The site considered here, on a flowering plant's Defective in cullin neddylation protein, poses a problem of mixed chemistry. Its helices and loops set methionine and leucine side chains among carboxylates and amides, so a binder has to cover nonpolar surface while compensating any polar groups that it takes out of water.

The target sequence is: MTRLTKKRRGEVSKSMRLTGSNDDVGFRALIEHELHLNAALDHFCIRDQIRALARRRKLEQLFQRFKEPHVDMILANGIECLCRELQVDPQDIVMLVLSSHMRAATMCEFSRQEFIDGLEALGVDSLETLREKIPSLRAELKDEQIFSVIYNFAFDWAKEEGQRSMTLDTAIGMWQLLLTEKCWPLVDHWCLFLQARQEKAISRDTWTMVLEFVKMADPVAPHYDADGAWPSLIDGFVGYLREGGIFPSS

The starting nanobody (VHH) sequence is: QVQLQESGGGLVQPGGSLRLSCAASGFVLILYTMSWVRQAPGEGREWVSDINAGSGDTFYADSVKGRFTIARDNVKNTLYLLMDSLKSDDTAVYYCARLNPLYAKLSFELSYHWGQGTQVTVSS

Predicted structure:
Amino acid sequence: MTRLTKKRRGEVSKSMRLTGSNDDVGFRALIEHELHLNAALDHFCIRDQIRALARRRKLEQLFQRFKEPHVDMILANGIECLCRELQVDPQDIVMLVLSSHMRAATMCEFSRQEFIDGLEALGVDSLETLREKIPSLRAELKDEQIFSVIYNFAFDWAKEEGQRSMTLDTAIGMWQLLLTEKCWPLVDHWCLFLQARQEKAISRDTWTMVLEFVKMADPVAPHYDADGAWPSLIDGFVGYLREGGIFPSS
Amino acid sequence: QVQLQESGGGLVQPGGSLRLSCAASGFVLILYTMSWVRQAPGEGREWVSDINAGSGDTFYADSVKGRFTIARDNVKNTLYLLMDSLKSDDTAVYYCARLNPLYAKLSFELSYHWGQGTQVTVSS
């Protein structure tokens, strides 16, 4: 068993490359060599490499199915088709969760690398397998630490490429998606407050601090501590809530 | 839970007027750009008018400019389309739609959350 060597692993990889387009023939040749080598560890390594290659080929076929005809990217049309096949609304928050796992740079887009590497990292090699993961991806939002990762990912994902800030309209849409999921009862009031102040853009610092503010149980109640180091915008919102008699008790 | 319910459609003679209403629930209407979109028989959906989030700036397709007016009542959380000088070409199902700015890159149909539509028929 321990006699399998680095040379035998190299021979398996070489055999795979030499036979190229016929994995069954190459696999049978590798099986014959393994009868002479007798190494369980090397056998697992060879089998894992063959499975990884097959999975990546399936993912390449999926990418070709959804990519634009003239660019090497999946864009809006491909995203719509993908969502249809997944039986998921493109506006469903689970698409944000999926995109976070795939490290997608920009919403409604996947590069070849993002799509193939991302689905490979998820252990997915088919639309059926991906569809089966949708419920577990959605359930991840219940974990507070995972939610924070996805929340912070959303800033870069949704803002325009090359910009340091997010437009107010985009921020409102993203806060409605994320903070309604978090069941924050003040999300509408927060957005109305920002519109009343004629805010045009949301900085990363503001984006980050809003989630920390949301984690507070009752920012308006008697136990709100004004010695907190909140941005003036959030302090203004607390004033807005108090002036309007708005209390998030329910 | 987002719901849009159109009403006020019907049969009208050329040159006539109608007021369409769209009752919104599950969201605060002024936070979103709201649209009227129409679909004539056998055709794709055609944008008619927008009213911008917050500011309330209004925009119209050239085919309806000067004849249609989009308006909103933030107390009733209701969107309106006042249609004057109606032509046979205005015959369509009229949809109230909420633009989702996150998905503006998607197809026209998927960039919006749609109401059920109300039929407007202009015939002599």

Residues are numbered sequentially along each chain, not by an antibody scheme. All structures and binding outcomes described here are computed rather than measured.

At the outset, the binder's CDR1 loop lies against the target helix bearing D188, L192 and Q195. Its CDR3 loop reaches from target D169 and M174 across to E80 and Q91. Each step modifies the running best and is compared with it.

## Step 1: L110N and S111T

According to the structural model, L110N with S111T greatly decreases binding, and the starting design stays. In CDR3, L110 rests on target E80 and P90 and makes a backbone hydrogen bond to Q91, which binder S111 only grazes. The variant cannot be placed reliably, so contacts offer no explanation and neither replacement can be singled out.

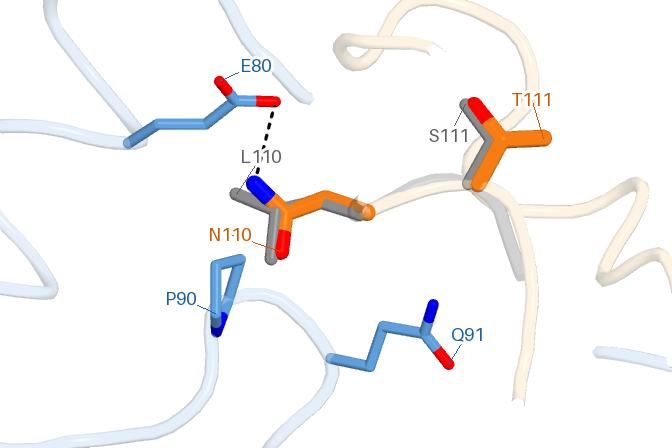
L110N and S111T are shown with old side chains in gray, new ones in orange, and target E80, P90 and Q91 in blue. In every panel, a dashed line is a polar contact in that particular model; some don't hold up in repeat predictions, and the text doesn't count them.

## Step 2: S107G and L110S

The S107G and L110S replacements enhance predicted affinity, and both are carried forward. In CDR3, G107 gives up serine's side-chain hydrogen bond to target E80 but keeps the backbone one. S110 loses leucine's contact with target P90, retains the backbone bond to Q91 and adds a hydrogen bond to E80. A hydroxyl suits that carboxylate, although the gain belongs to the pair.

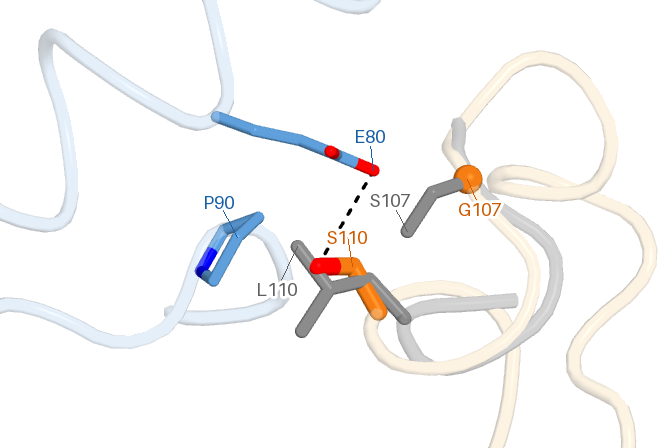
S107G and L110S are shown with target E80 and P90.

## Step 3: N100K and L102F

For N100K with L102F, both in CDR3, modelled binding is much lower, and the pair is dropped. K100 keeps its contact with target Q91 and gains a salt bridge to D89. L102 lies against target M107, T170, G173 and M174, whereas F102 exchanges G173 for Q91. Binder Y103 also loses contact with target Q91 and M107. Disturbed loop packing may outweigh the salt bridge, with either replacement potentially responsible.

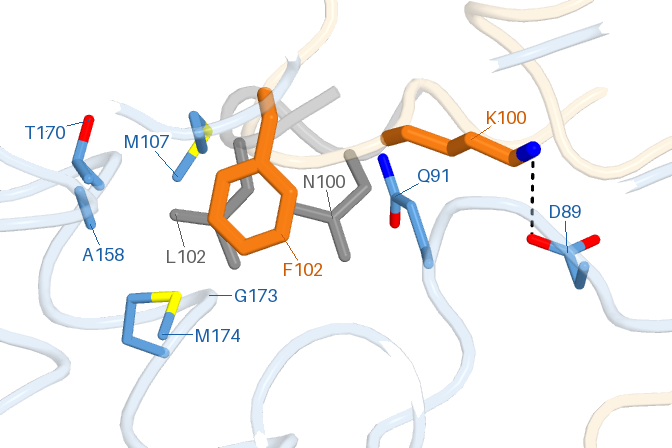
N100K and L102F are shown among target residues including D89, Q91, M107 and M174.

## Step 4: Y103W

All told, the Y103W variant is predicted to bind about as strongly as the running best, and is not adopted. Both rings at this CDR3 position touch target Q91 and M107. Tyrosine's hydrogen bond to the Q91 backbone disappears, suggesting that it contributes little.

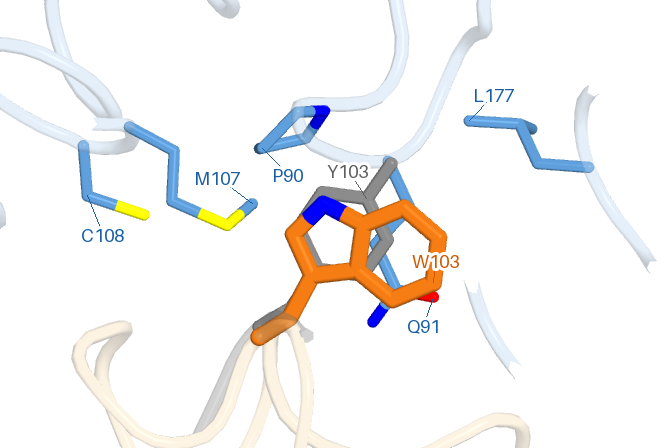
Y103W is shown with target P90, Q91, M107, C108 and L177.

## Step 5: S110E

The S110E variant is modelled as a far worse binder than the running best, so serine stays. S110 hydrogen-bonds to target E80, and glutamate would put a second negative charge there. Repulsion is a plausible cause, but there is no dependable structure of the variant complex to confirm it.

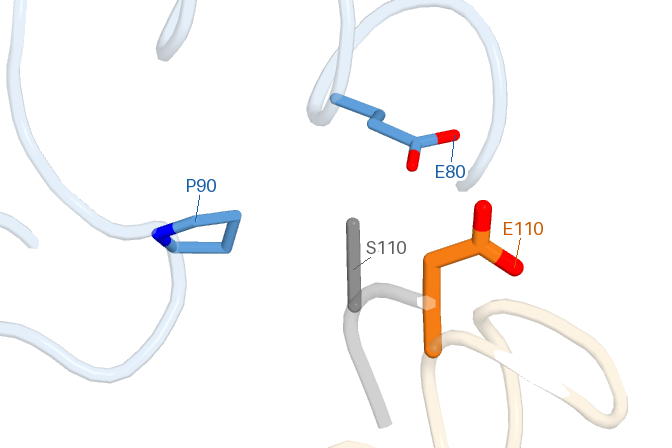
S110E is shown with target E80 and P90.

## Step 6: I30T

Once I30T is made, the computed interaction is strengthened, and this becomes the running best. In CDR1, I30 leans on target L192, while T30 instead forms a backbone hydrogen bond to Q195. Binder L31 also gains contact with target I172. Since the new bond involves backbone, the smaller side chain may help indirectly, by letting the loop settle differently.

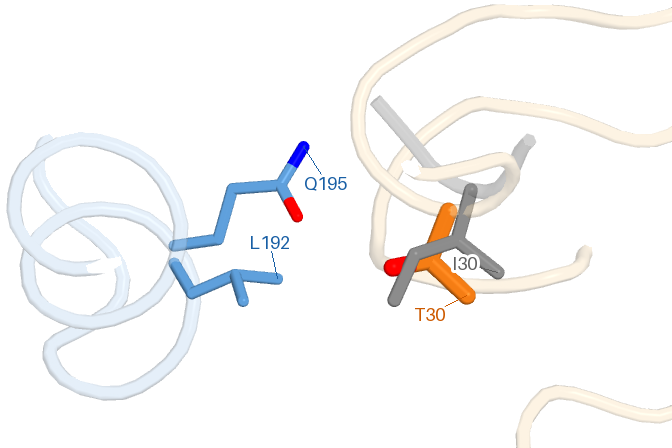
I30T is shown with target L192 and Q195.

## Step 7: S111W

In the structural model, S111W sharply decreases binding, and it is discarded. In CDR3, S111 brushes target Q91, but W111 finds no lasting partner. Binder L106 loses target A76, and binder L31 trades target I172 for D188. The bulky ring appears to unsettle the interface without contributing packing of its own.

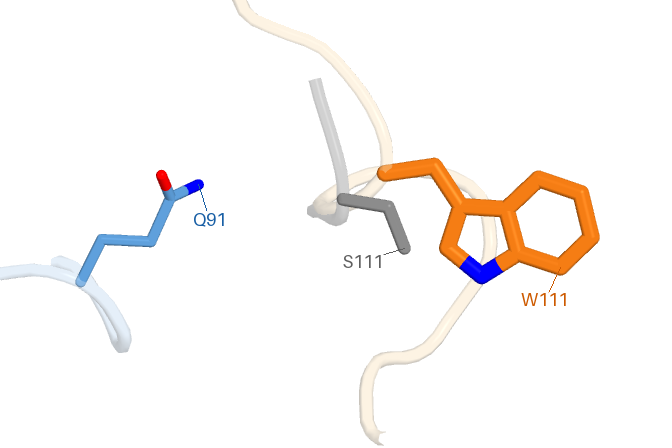
S111W is shown with target Q91.

## Step 8: L102Y

The L102Y replacement reduces predicted affinity, so leucine remains. Y102 still meets target M107, G173 and M174 but loses T170, and a new backbone hydrogen bond between binder Y112 and target Q91 does not compensate. A rigid ring with a polar tip probably fits this methionine-lined patch less well than an aliphatic chain.

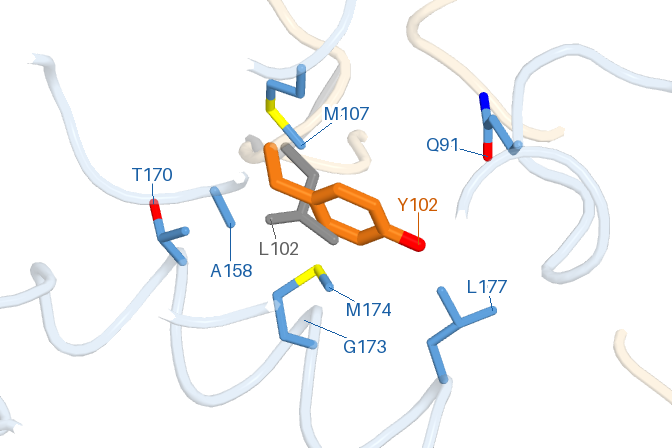
L102Y is shown among target residues including M107, T170, G173 and M174.

## Step 9: G54N and S110Q

For G54N with S110Q, computed binding is far lower, and neither is kept. In CDR2, G54 scarcely reaches target Q195, whereas N54 hydrogen-bonds to both D169 and Q195. Binder Q110 keeps the packing against target E80 and the backbone bond to Q91 but loses the hydrogen bond to E80. These contacts do not readily explain so large a decline, and either replacement could cause it.

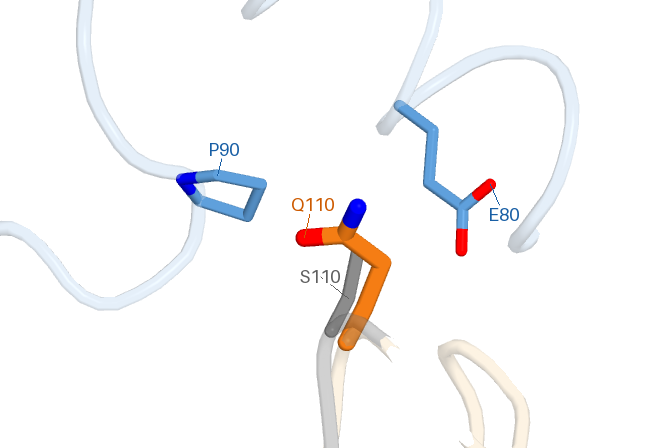
S110Q is shown with target E80 and P90.

## Step 10: L102M

Overall, the L102M variant is expected to bind much like the running best, which keeps leucine. M102 touches the same target residues, M107, T170, G173 and M174. A flexible nonpolar chain of similar size apparently serves this patch equally well.

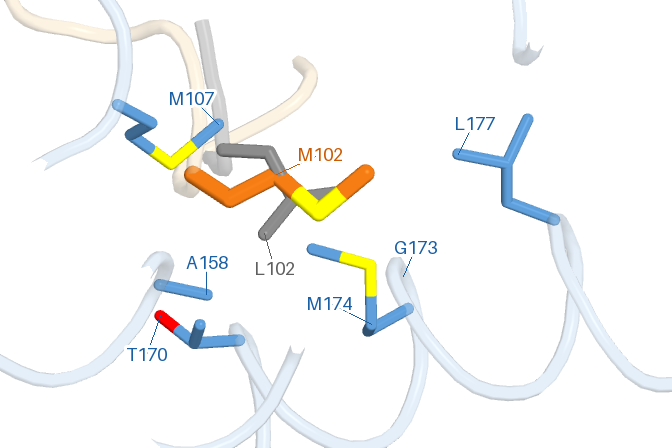
L102M is shown among target residues including M107, T170, G173 and M174.

## Step 11: L31R and K105D

The variant with L31R and K105D is predicted to be a much poorer binder than the running best, and is set aside. In CDR1, L31 lies against target I172, C191, L192 and Q195, while K105 in CDR3 touches target C108. No reliable placement emerges for the variant. Arginine may be costly on a largely nonpolar patch, and aspartate may repel target E109, lysine's salt-bridge partner in the starting design, but the effects cannot be separated.

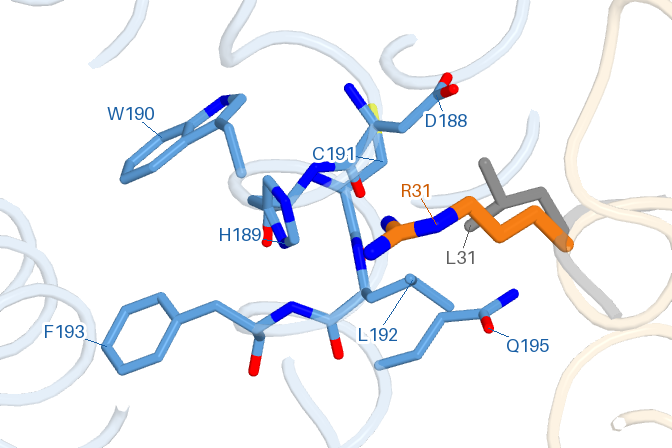
L31R, laid onto the earlier design's pose, is shown among target residues including D188, C191, L192 and Q195.

## Step 12: S111D

Once S111D is made, the modelled interaction is severely undermined, and serine is retained. Both residues only skim target Q91, so the changes lie elsewhere. Binder L102 loses target M107 and T170 while gaining L177, and binder P101 loses target D169. Despite added contacts from binder L31 and Y103, this suggests that position 111 influences how CDR3 sits.

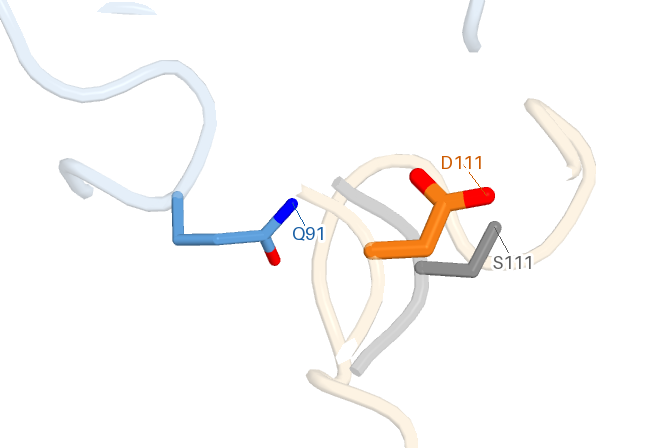
S111D is shown with target Q91.

## Step 13: Y32W

According to the structural model, Y32W increases binding, and it joins the running best. In CDR1, Y32 contacts target Q176, while W32 reaches G173 as well. Glycine leaves a helix surface open, and the broader indole ring plausibly covers more of it.

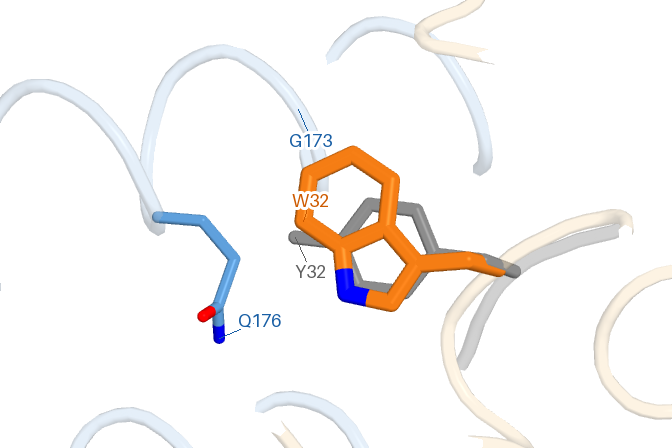
Y32W is shown with target G173 and Q176.

## Step 14: G107R

The G107R replacement lowers computed affinity, so glycine stays. The backbone hydrogen bond to target E80 disappears, R107 makes no persistent contact, and the binder shifts. Binder F108 now meets target A76 and E80, but binder W32 and L102 lose target G173 and T170, respectively. Both serine and glycine support the backbone bond, so this part of CDR3 may need a small residue.

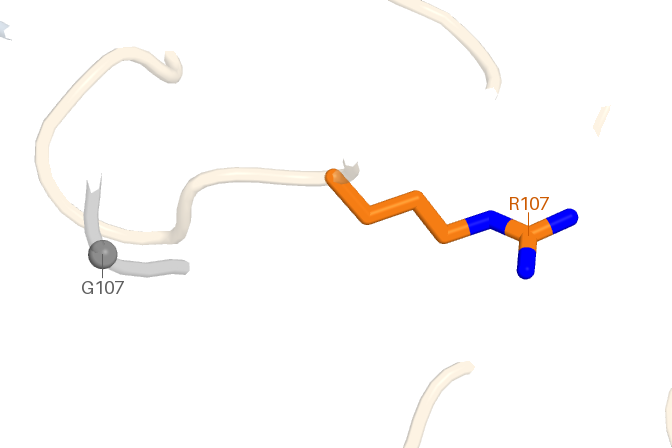
G107R is shown with the old binder laid onto the new pose and no target residue near enough to draw.

## Step 15: D57E and S110L

For D57E with S110L, predicted binding is roughly steady, and the running best is unchanged. Neither acid at CDR2 position 57 engages the target consistently. L110 keeps the packing on target E80 and the backbone bond to Q91, but the hydrogen bonds to E80 from binder positions 107 and 110 vanish. In possible compensation, binder Y103 bonds to the target Q91 backbone and binder L106 reaches target I79. Serine at 110 thus appears dispensable in this setting.

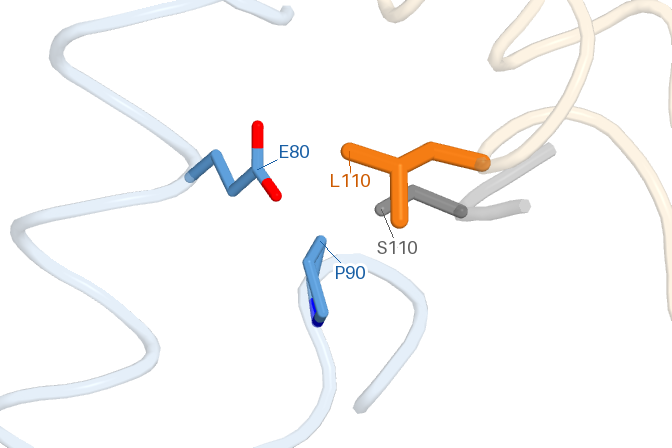
S110L is shown with target E80 and P90.

## Step 16: Y103F

On balance, the Y103F variant is modelled to bind about the same, and tyrosine is kept. F103 preserves the contacts with target Q91 and M107. Together with Y103W, this suggests that the ring matters more than the hydroxyl.

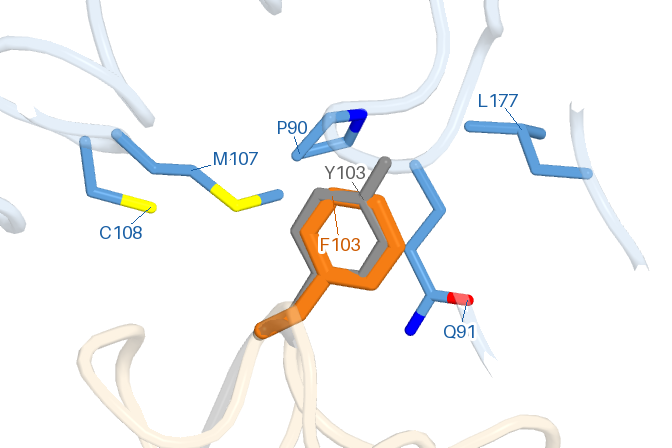
Y103F is shown with target P90, Q91, M107, C108 and L177.

## Step 17: V28M

The V28M variant is predicted to be a worse binder than the running best, so valine remains. Both residues at this CDR1 position touch target D188 and L192, and binder K105 even gains a salt bridge to target E109. The contacts do not explain the decline.

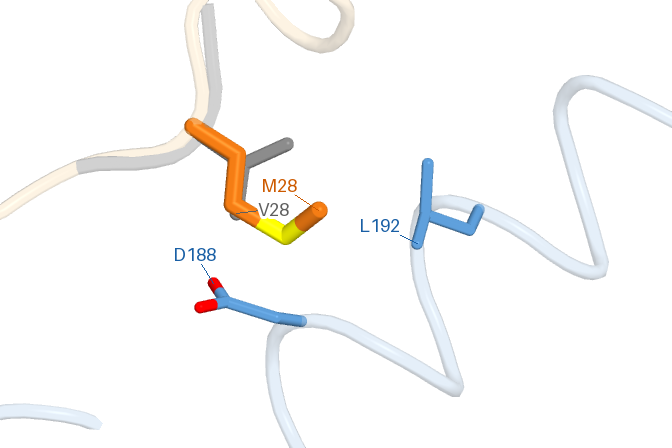
V28M is shown with target D188 and L192.

## The resulting design and the target's preferences

The best design overall carries I30T, Y32W, S107G and L110S. Its interface is modelled with confidence, and it is predicted to bind far better than the starting nanobody.

Its sequence is: QVQLQESGGGLVQPGGSLRLSCAASGFVLTLWTMSWVRQAPGEGREWVSDINAGSGDTFYADSVKGRFTIARDNVKNTLYLLMDSLKSDDTAVYYCARLNPLYAKLGFESSYHWGQGTQVTVSS

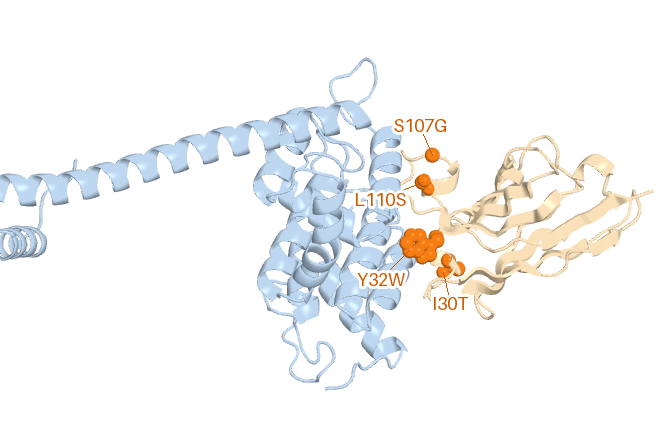
The whole final complex is shown with the target in pale blue, the binder in pale orange, and side chains that differ from the start as orange spheres.

In CDR1, the predictions favor valine at 28 and leucine at 31 against the target surface around D188 and L192, although leucine is replaced only as part of a pair. They prefer threonine to isoleucine at 30, beside target Q195, and tryptophan to tyrosine at 32, over target G173 and Q176.

In CDR3, they favor leucine or methionine at 102, against target M107 and M174, and accept tyrosine, phenylalanine or tryptophan at 103. Binder L106, never varied, covers target A76, E80, P90 and C108. The polar contacts center on target E80, hydrogen-bonded by binder G107 and S110, and on target Q91, held by binder N100 and through backbone bonds with S110 and S111. The favored choices there are a small residue at 107, serine at 110 (with leucine tolerated alongside D57E), and serine at 111.

The predictions argue against methionine at binder position 28, tyrosine at 102, arginine at 107, glutamate at 110, and tryptophan or aspartate at 111. Amides at 110, phenylalanine at 102 and arginine at 31 are suspect only on the evidence of paired replacements. Overall, they favor well-fitted nonpolar side chains over the target's helices and compact, uncharged residues beside its E80 and Q91.